NusG is a bacterial transcription elongation factor. The site studied here brought together residues from its strands, its loops and a helix, and was approached by a 66-residue minibinder with two helices. All structures were modelled, and every verdict on binding came from computation rather than experiment.

Target sequence: MAGMNDEGRQWYVVCTYNGHENKVKENLEKRIESMGLQDCLYNIIIPEHVETVIKDGKKINKVTNMFPGYVLVEMVMTDEAWYVVRNTSGVSGFIGSSGGGAKPFPLQKHELDPILKNMGISTSAIEIDYAVGDEVNVISGPFAGKSGTVESIDFEKETAKVLIDFLGNQTPMEIDLVALEKTF

Starting binder: MTEKELDEARAKRFRARLRAIGYLSKLAKSEDEEIRRRAVEGIREVRREQIEEVERLQRRYERENN

Computed backbone of the complex, before any changes:
């Protein structure tokens, strides 16, 4: 067993119940350690990315699973490795296994490389809970305490033009998206 | 559909989604803000479709085992 190399190491798709991906990864990692499977189970990956949400004056970065219900496993497909993975709690099977002892098809490198290179990409899309035409309150910055109607939203600048009452006139003011909240 | 045909269809959909995510992930690095925004929306749509499929399969499993 000394000198085992990465011959036969390939990537497979393991199906899980939705929401169980992290638990499956943790359970597999524990089984690798407890059963001494380091020579056949190598990497367990849940592809993720980061999304930005702005709500209630907060900018929150949210980690999101790219492929709910799936976990990627780099392994040597032996009968023992197959059996251990298949019988781990939360695993419903491998993609490409038709039963009857048939081994699943691995992912090819050209299919997998783009995903692995792009894991953890932060999205530029920003989610807010107000829109053009809504009445908003200004909750921070120089206009804090004032309210007005959203005239336009610039997602590139992360600002909105809000019609603010200034000296009896409705004046459009540019205000950061994080400084606004929907009045109603 | 046979169990084998269902498994093959699932594998085909996964591979198509993998290819789509790979392409959209490249576009999400574009210098053009509109292209980046549209790519992110595409990734969210693919992810939504994946969630719906997994939840449908979970419901079918529960019916067959009750």
């Amino acid at each position: 067993m000394a000198g085992m190399n990465d011959e036969g190491r390939q990537w497979y798709v393991v199906c899980t119940y939705n929401g169980h991906e992290n638990k499956v990864k943790e359970n597999l990692e524990k089984r690798i350690e407890s059963m001494g499977l380091q020579d056949c189970l190598y990497n367990i990956i849940i592809p993720e990315h980061v999304e930005t949400v702005i709500k209630d004056g907060k900018k929150i970065n949210k980690v999101t699973n790219m492929f709910p219900g799936y976990v990627l496993v780099e392994m040597v497909m032996t009968d023992e490795a197959w059996y251990v993975v298949r019988n781990t709690s939360g695993v419903s099977g491998f993609i490409g296994s038709s039963g009857g002892g048939a081994k699943p098809f691995p992912l090819q490198k050209h299919e997998l490389d783009p995903i692995l290179k792009n894991m953890g990409i932060s999205t530029s899309a920003i989610e807010i809970d107000y829109a053009v035409g809504d009445e908003v309150n200004v909750i921070s910055g120089p206009f804090a305490g004032k309210s007005g109607t959203v005239e336009s939203i610039d997602f590139e600048k992360e600002t909105a033009k809000v019609l603010i009452d200034f000296l009896g006139n409705q004046t459009p003011m540019e205000i950061d998206l994080v400084a606004l909240e929907k009045t109603f | 559909m046979t169990e084998k045909e269902l498994d093959e269809a699932r594998a085909k959909r996964f591979r198509a989604r993998l290819r789509a995510i790979g392409y959209l992930s490249k576009l999400a690095k574009s210098e053009d803000e509109e292209i980046r925004r549209r790519a992110v929306e595409g990734i969210r749509e693919v992810r939504r479709e994946q969630i719906e499929e997994v939840e449908r399969l979970q419901r079918r499993y529960e019916r067959e085992n009750n």

In the starting model, the binder's first helix lay against target residues including F67, I95 and I115, and its second crossed T64, P68 and Y70. Each step mutated the binder and compared the result with the reference, the best design up to that point.

Following K29E, the target was predicted to be bound less well than by the starting design. On the first helix, the lysine had hydrogen-bonded to target N118 and rested against I121. The shorter, negatively charged glutamate found no lasting partner, which may explain the decline, although binder S25 took over a bond to N118.

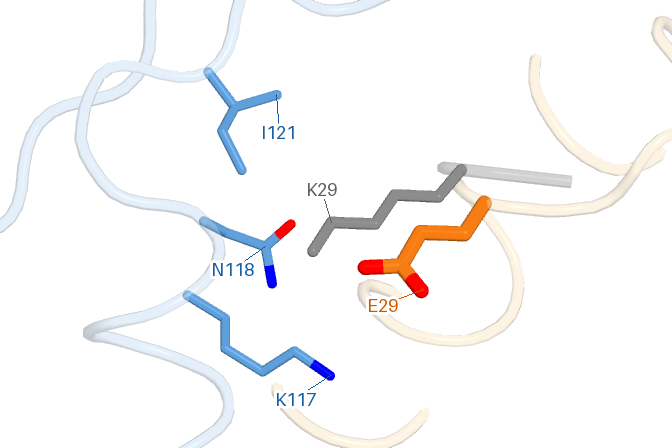
K29E near target N118 and I121, with the old side chain in gray, the new one in orange and target residues in blue. Each close-up shows one of several predicted models, with close polar atoms joined by dashes; the text goes by what most predictions agree on, which may be fewer bonds.

Under R10F+E33Q+R47M, the modelled interaction was strongly disfavoured, and the binder could not be placed reliably. Binder R10 had hydrogen-bonded to target Y70, and R47 to the backbone of N65, whereas E33 had only grazed the target. Neither phenylalanine nor methionine could donate those bonds, but the mutations' separate effects were unresolved.

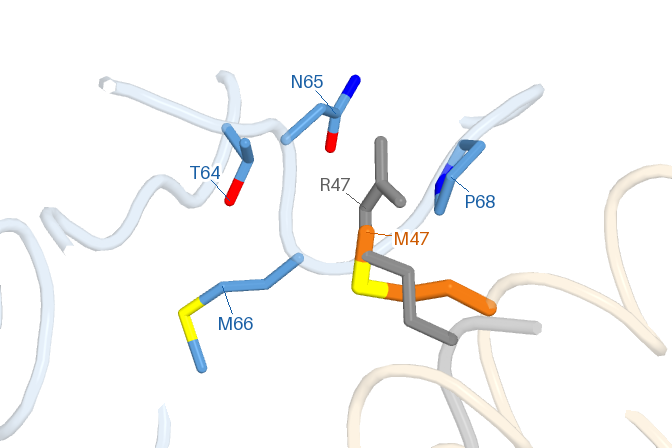
R47M beside target T64, N65, M66 and P68.

Q50Y was predicted to impair binding severely. The glutamine, on the second helix, had lain against target P68 and Y70 and hydrogen-bonded to the P68 backbone. Tyrosine gave no dependable model of the complex, so the cause remained uncertain.

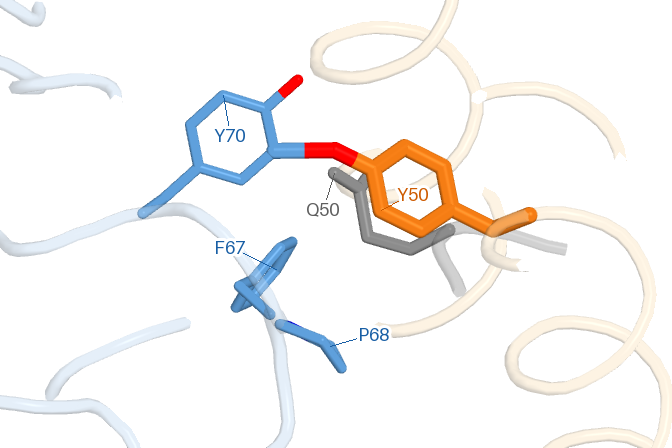
Q50Y beside target F67, P68 and Y70.

When the binder carried E53F, its predicted affinity fell, and its placement was again doubtful. The glutamate, also on the second helix, had made no persistent contact with the target, so the contacts offered no explanation.

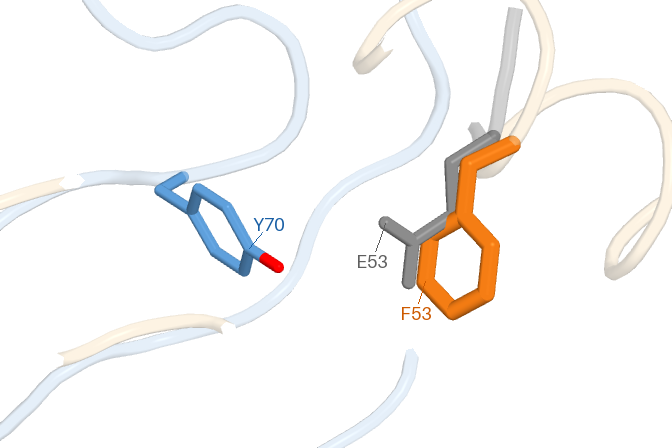
E53F shown with target Y70.

S25L, within the first helix, favoured binding in the model and became the reference. Serine had reached only target N118, whereas leucine also lay against H49, M66 and I115. The larger, nonpolar side chain probably covered a partly hydrophobic patch that serine had left open.

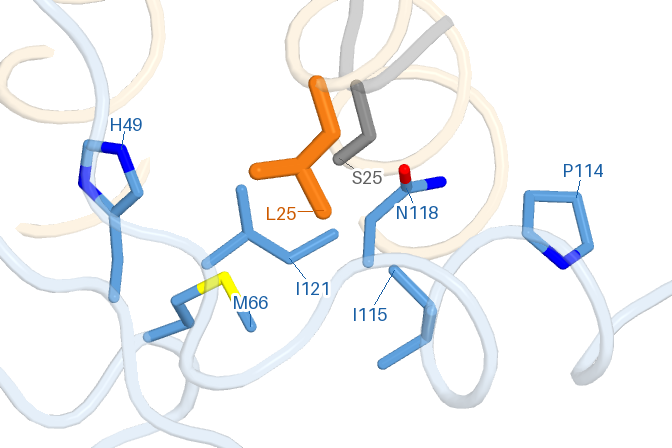
S25L among target H49, M66, I115 and N118.

Following L18F+R47Y, the target was predicted to be bound about as well as by the reference, which was kept. Binder F18 retained leucine's contacts with target F67, L107, E111 and I115 and added L72 and L112. Binder Y47 exchanged arginine's bond to the target's N65 backbone for one to H49. Backbone hydrogen bonds made by binder D7 and R15 disappeared, perhaps offsetting the added packing.

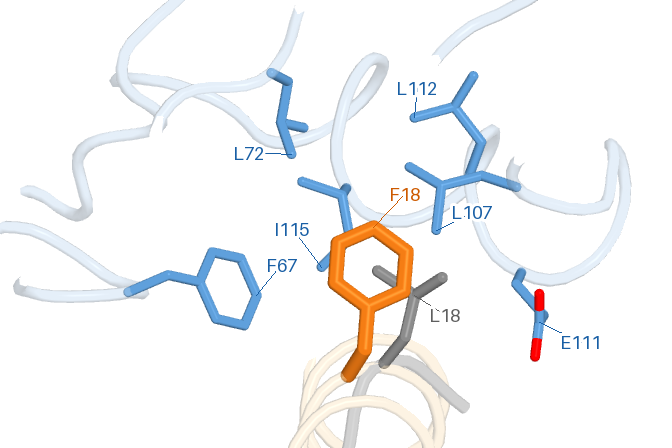
L18F among target F67, L72, L107, L112 and I115.

Under A11G+L25S+Q58R, the computed interaction was heavily disfavoured. Positions 11 and 58 kept their limited contacts with target I95 and Y17, respectively, but serine at 25 gave up H49, M66 and I115. That reversal probably contributed, and glycine may also have loosened the first helix, where binder R10 lost its bond to target Y70.

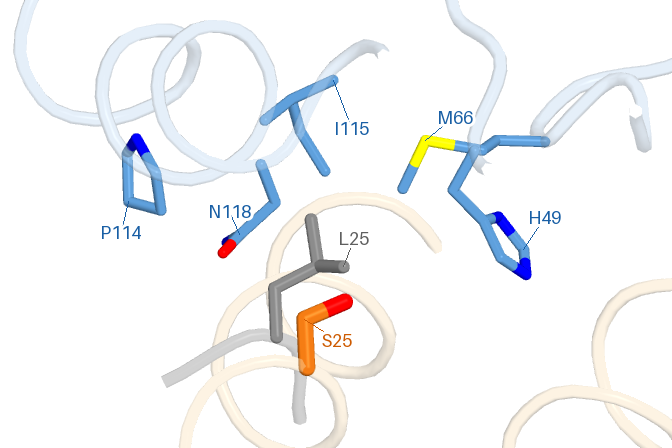
L25S beside target H49, M66, I115 and N118.

L25A was predicted to weaken binding. Like serine, alanine touched only target N118. Since alanine is nonpolar and suits helices, leucine's advantage seemed to come from its reach towards H49, M66 and I115.

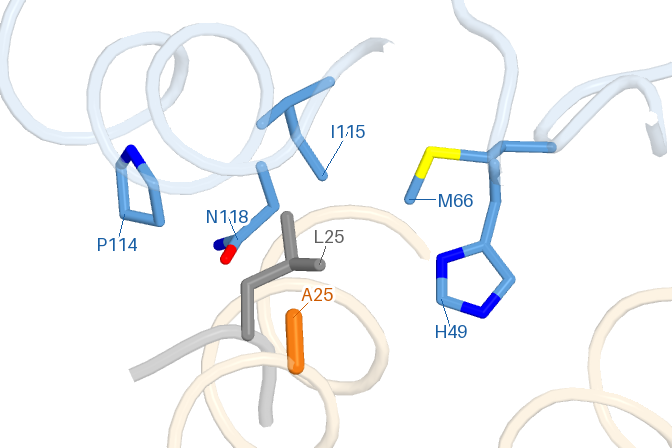
L25A with target H49, M66, I115 and N118.

When the binder carried L18F+V54K, its computed affinity dropped. Phenylalanine again added target L72 and L112. On the second helix, valine had lain against target N18, G69 and Y70, and lysine traded the first of these for a hydrogen bond to the T16 backbone. The earlier neutral pairing of L18F cast suspicion on V54K, although R47Y might have masked a cost of L18F there.

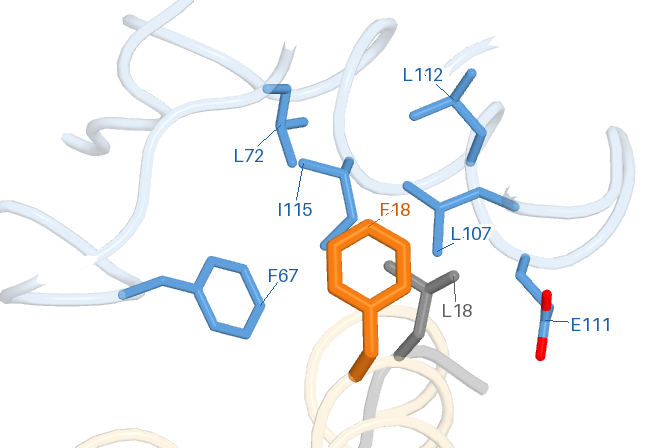
L18F shown with target F67, L72, L107 and L112.

I21Y+V40E+Q50F favoured predicted binding and became the reference. Binder Y21 kept isoleucine's contacts with target F67 and I115, extended to M66 and hydrogen-bonded to H49. Binder E40 also bonded to H49, which valine could not do, although it sat near the like charge of target E51. Binder F50 lay against target F67 and Y70, where glutamine had met P68 and Y70.

Aromatic packing around F67 and the bonds to H49 plausibly outweighed the repulsion, but no mutation could be credited alone. The contrast with Q50Y might have reflected either tyrosine's hydroxyl or the different surrounding residues.

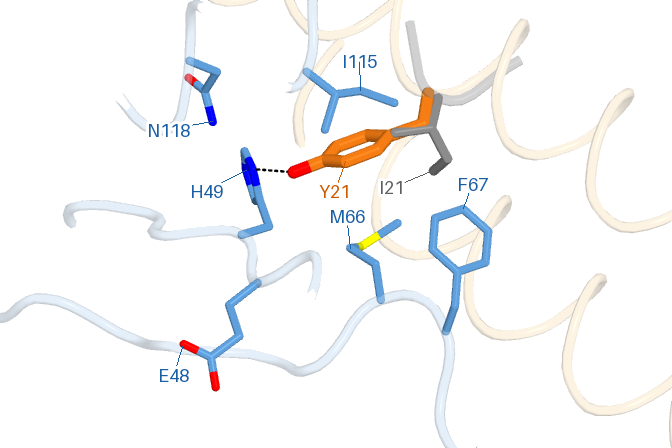
I21Y beside target H49, M66, F67 and I115.

Following K26R+A28L+V54K, the target was predicted to be bound far less well. Arginine at 26 lost lysine's contact with target P114, and position 28 remained out of steady contact. Lysine at 54, replacing a valine that now only brushed Y70, again bonded to the target's T16 backbone. The binder shifted, and its F14 and R17 lost hold of target L72 and F67, respectively. V54K had thus accompanied a decline twice, though never in isolation.

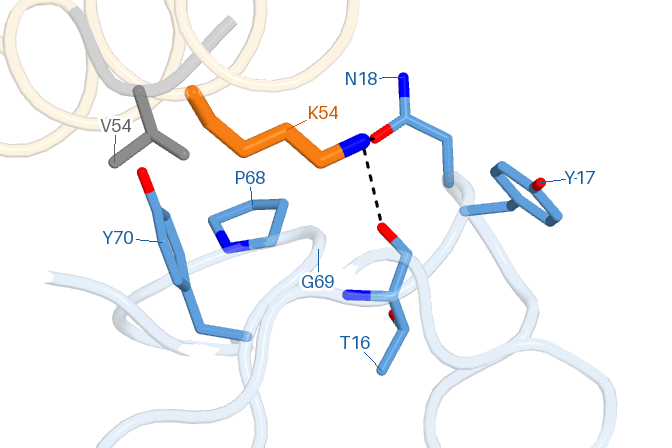
V54K near target T16, G69 and Y70, with the old binder superimposed on the new pose.

Under R17M+K26L+I51L, the predicted interaction was disfavoured. The leucines preserved the contacts with target P114 and P68, but methionine at 17 only skimmed F67, against which arginine had rested. Binder L18 also lost target E111. This thinner packing may have outweighed any benefit of more hydrophobic side chains.

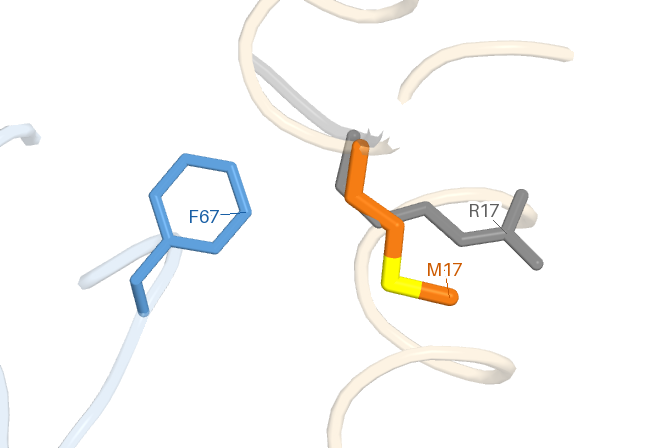
R17M next to target F67.

R10L+A28L was predicted to improve binding and became the reference. Binder R10 had already lost its bond to target Y70, and leucine maintained its remaining contact with I95, a nonpolar partner suited to an uncharged side chain. Leucine at 28 just reached target H49, while binder Y21 moved its hydrogen bond from H49 to the M66 backbone. These small changes did not clearly account for the gain.

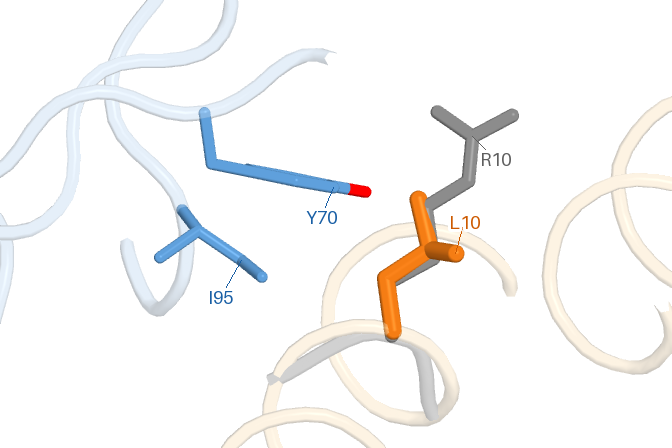
R10L beside target Y70 and I95.

When the binder carried F14V+R17G+R47F, its predicted affinity held roughly steady, and the reference was unchanged. Valine at 14 kept target V13, Y70 and I95 but lost F67 and L72, and glycine at 17 hardly met F67. Phenylalanine at 47 gave up the bond to N65 but spread over target T64, N65, M66 and P68. Gains on the second helix may have balanced losses on the first.

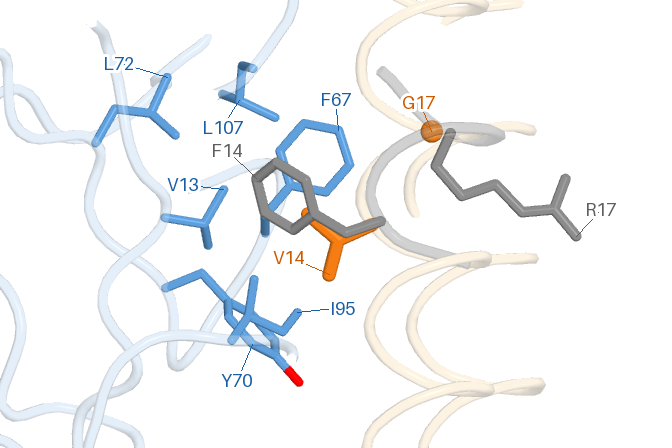
F14V and R17G with target V13, F67, Y70, L72 and I95.

L18N, within the first helix, strongly disfavoured predicted binding and left no reliable placement. Leucine had sat among target F67, L107, E111, L112 and I115. This largely hydrophobic pocket, which had accommodated phenylalanine, probably offered too few partners for asparagine's polar amide.

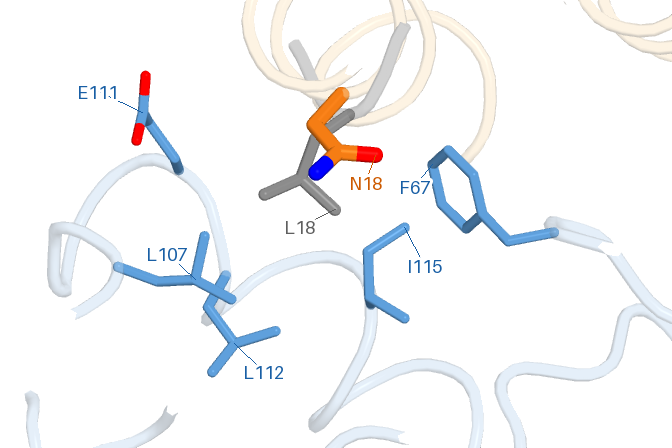
L18N among target F67, L107, L112 and I115, with the variant superimposed on the earlier design's pose.

Following D7G+F14Y+E40R, the target was predicted to be bound less well. Glycine removed aspartate's hydrogen bonds to the backbone of target G96 and S97. Tyrosine kept phenylalanine's contacts but brought a hydroxyl into mostly nonpolar surroundings. Arginine at 40 abandoned target H49 and E51 for a salt bridge with E127, which apparently did not compensate for the other changes.

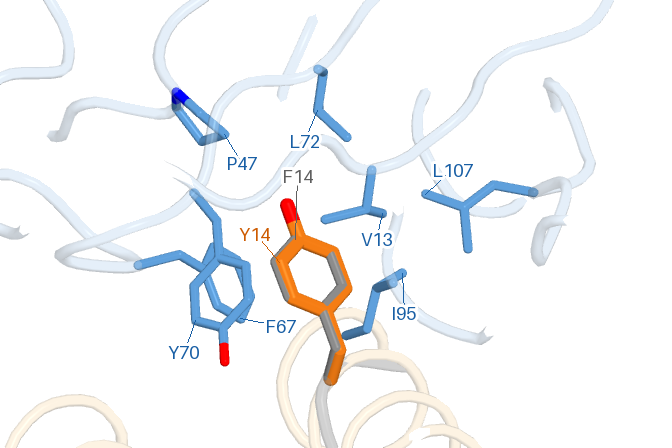
F14Y among target V13, F67, Y70, L72 and I95, with the old binder superimposed on the new pose.

The best design overall carried R10L+I21Y+S25L+A28L+V40E+Q50F. It was predicted to bind far better than the starting design, and its interface was modelled with confidence.

Final binder: MTEKELDEALAKRFRARLRAYGYLLKLLKSEDEEIRRRAEEGIREVRREFIEEVERLQRRYERENN

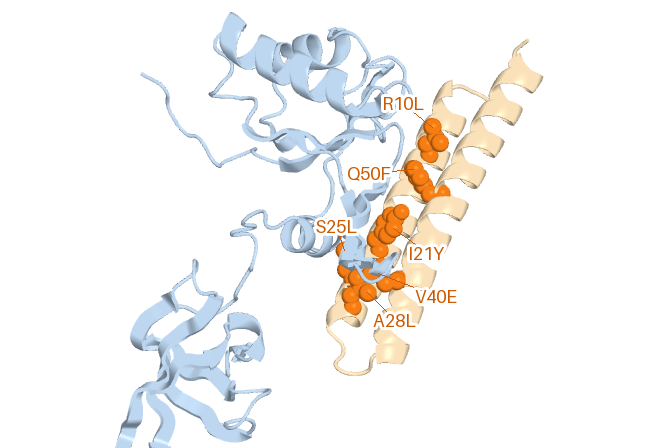
The final complex, with the target in pale blue, the binder in pale orange and side chains differing from the start as orange spheres.

The predictions favoured a binder that covered target F67 and its hydrophobic neighbours. The clearest preferences were a large nonpolar side chain at binder position 18, facing L107, L112 and I115, and leucine at 25, near I115 and N118. Binder L10, F14, Y21 and F50 extended this surface across target I95, Y70 and M66, although their support came from combined mutations and F14 could be replaced when other positions changed too. At the margins, the best design used binder D7, Y21 and R47 to hydrogen-bond to target backbone, E40 to engage H49, and R19 and R44 to pair with E111 and E51.

The predictions argued against asparagine at binder position 18, small residues at 25 and, in the starting background, K29E, Q50Y and E53F, with weaker evidence against V54K. Additional contacts alone did not guarantee better predicted binding.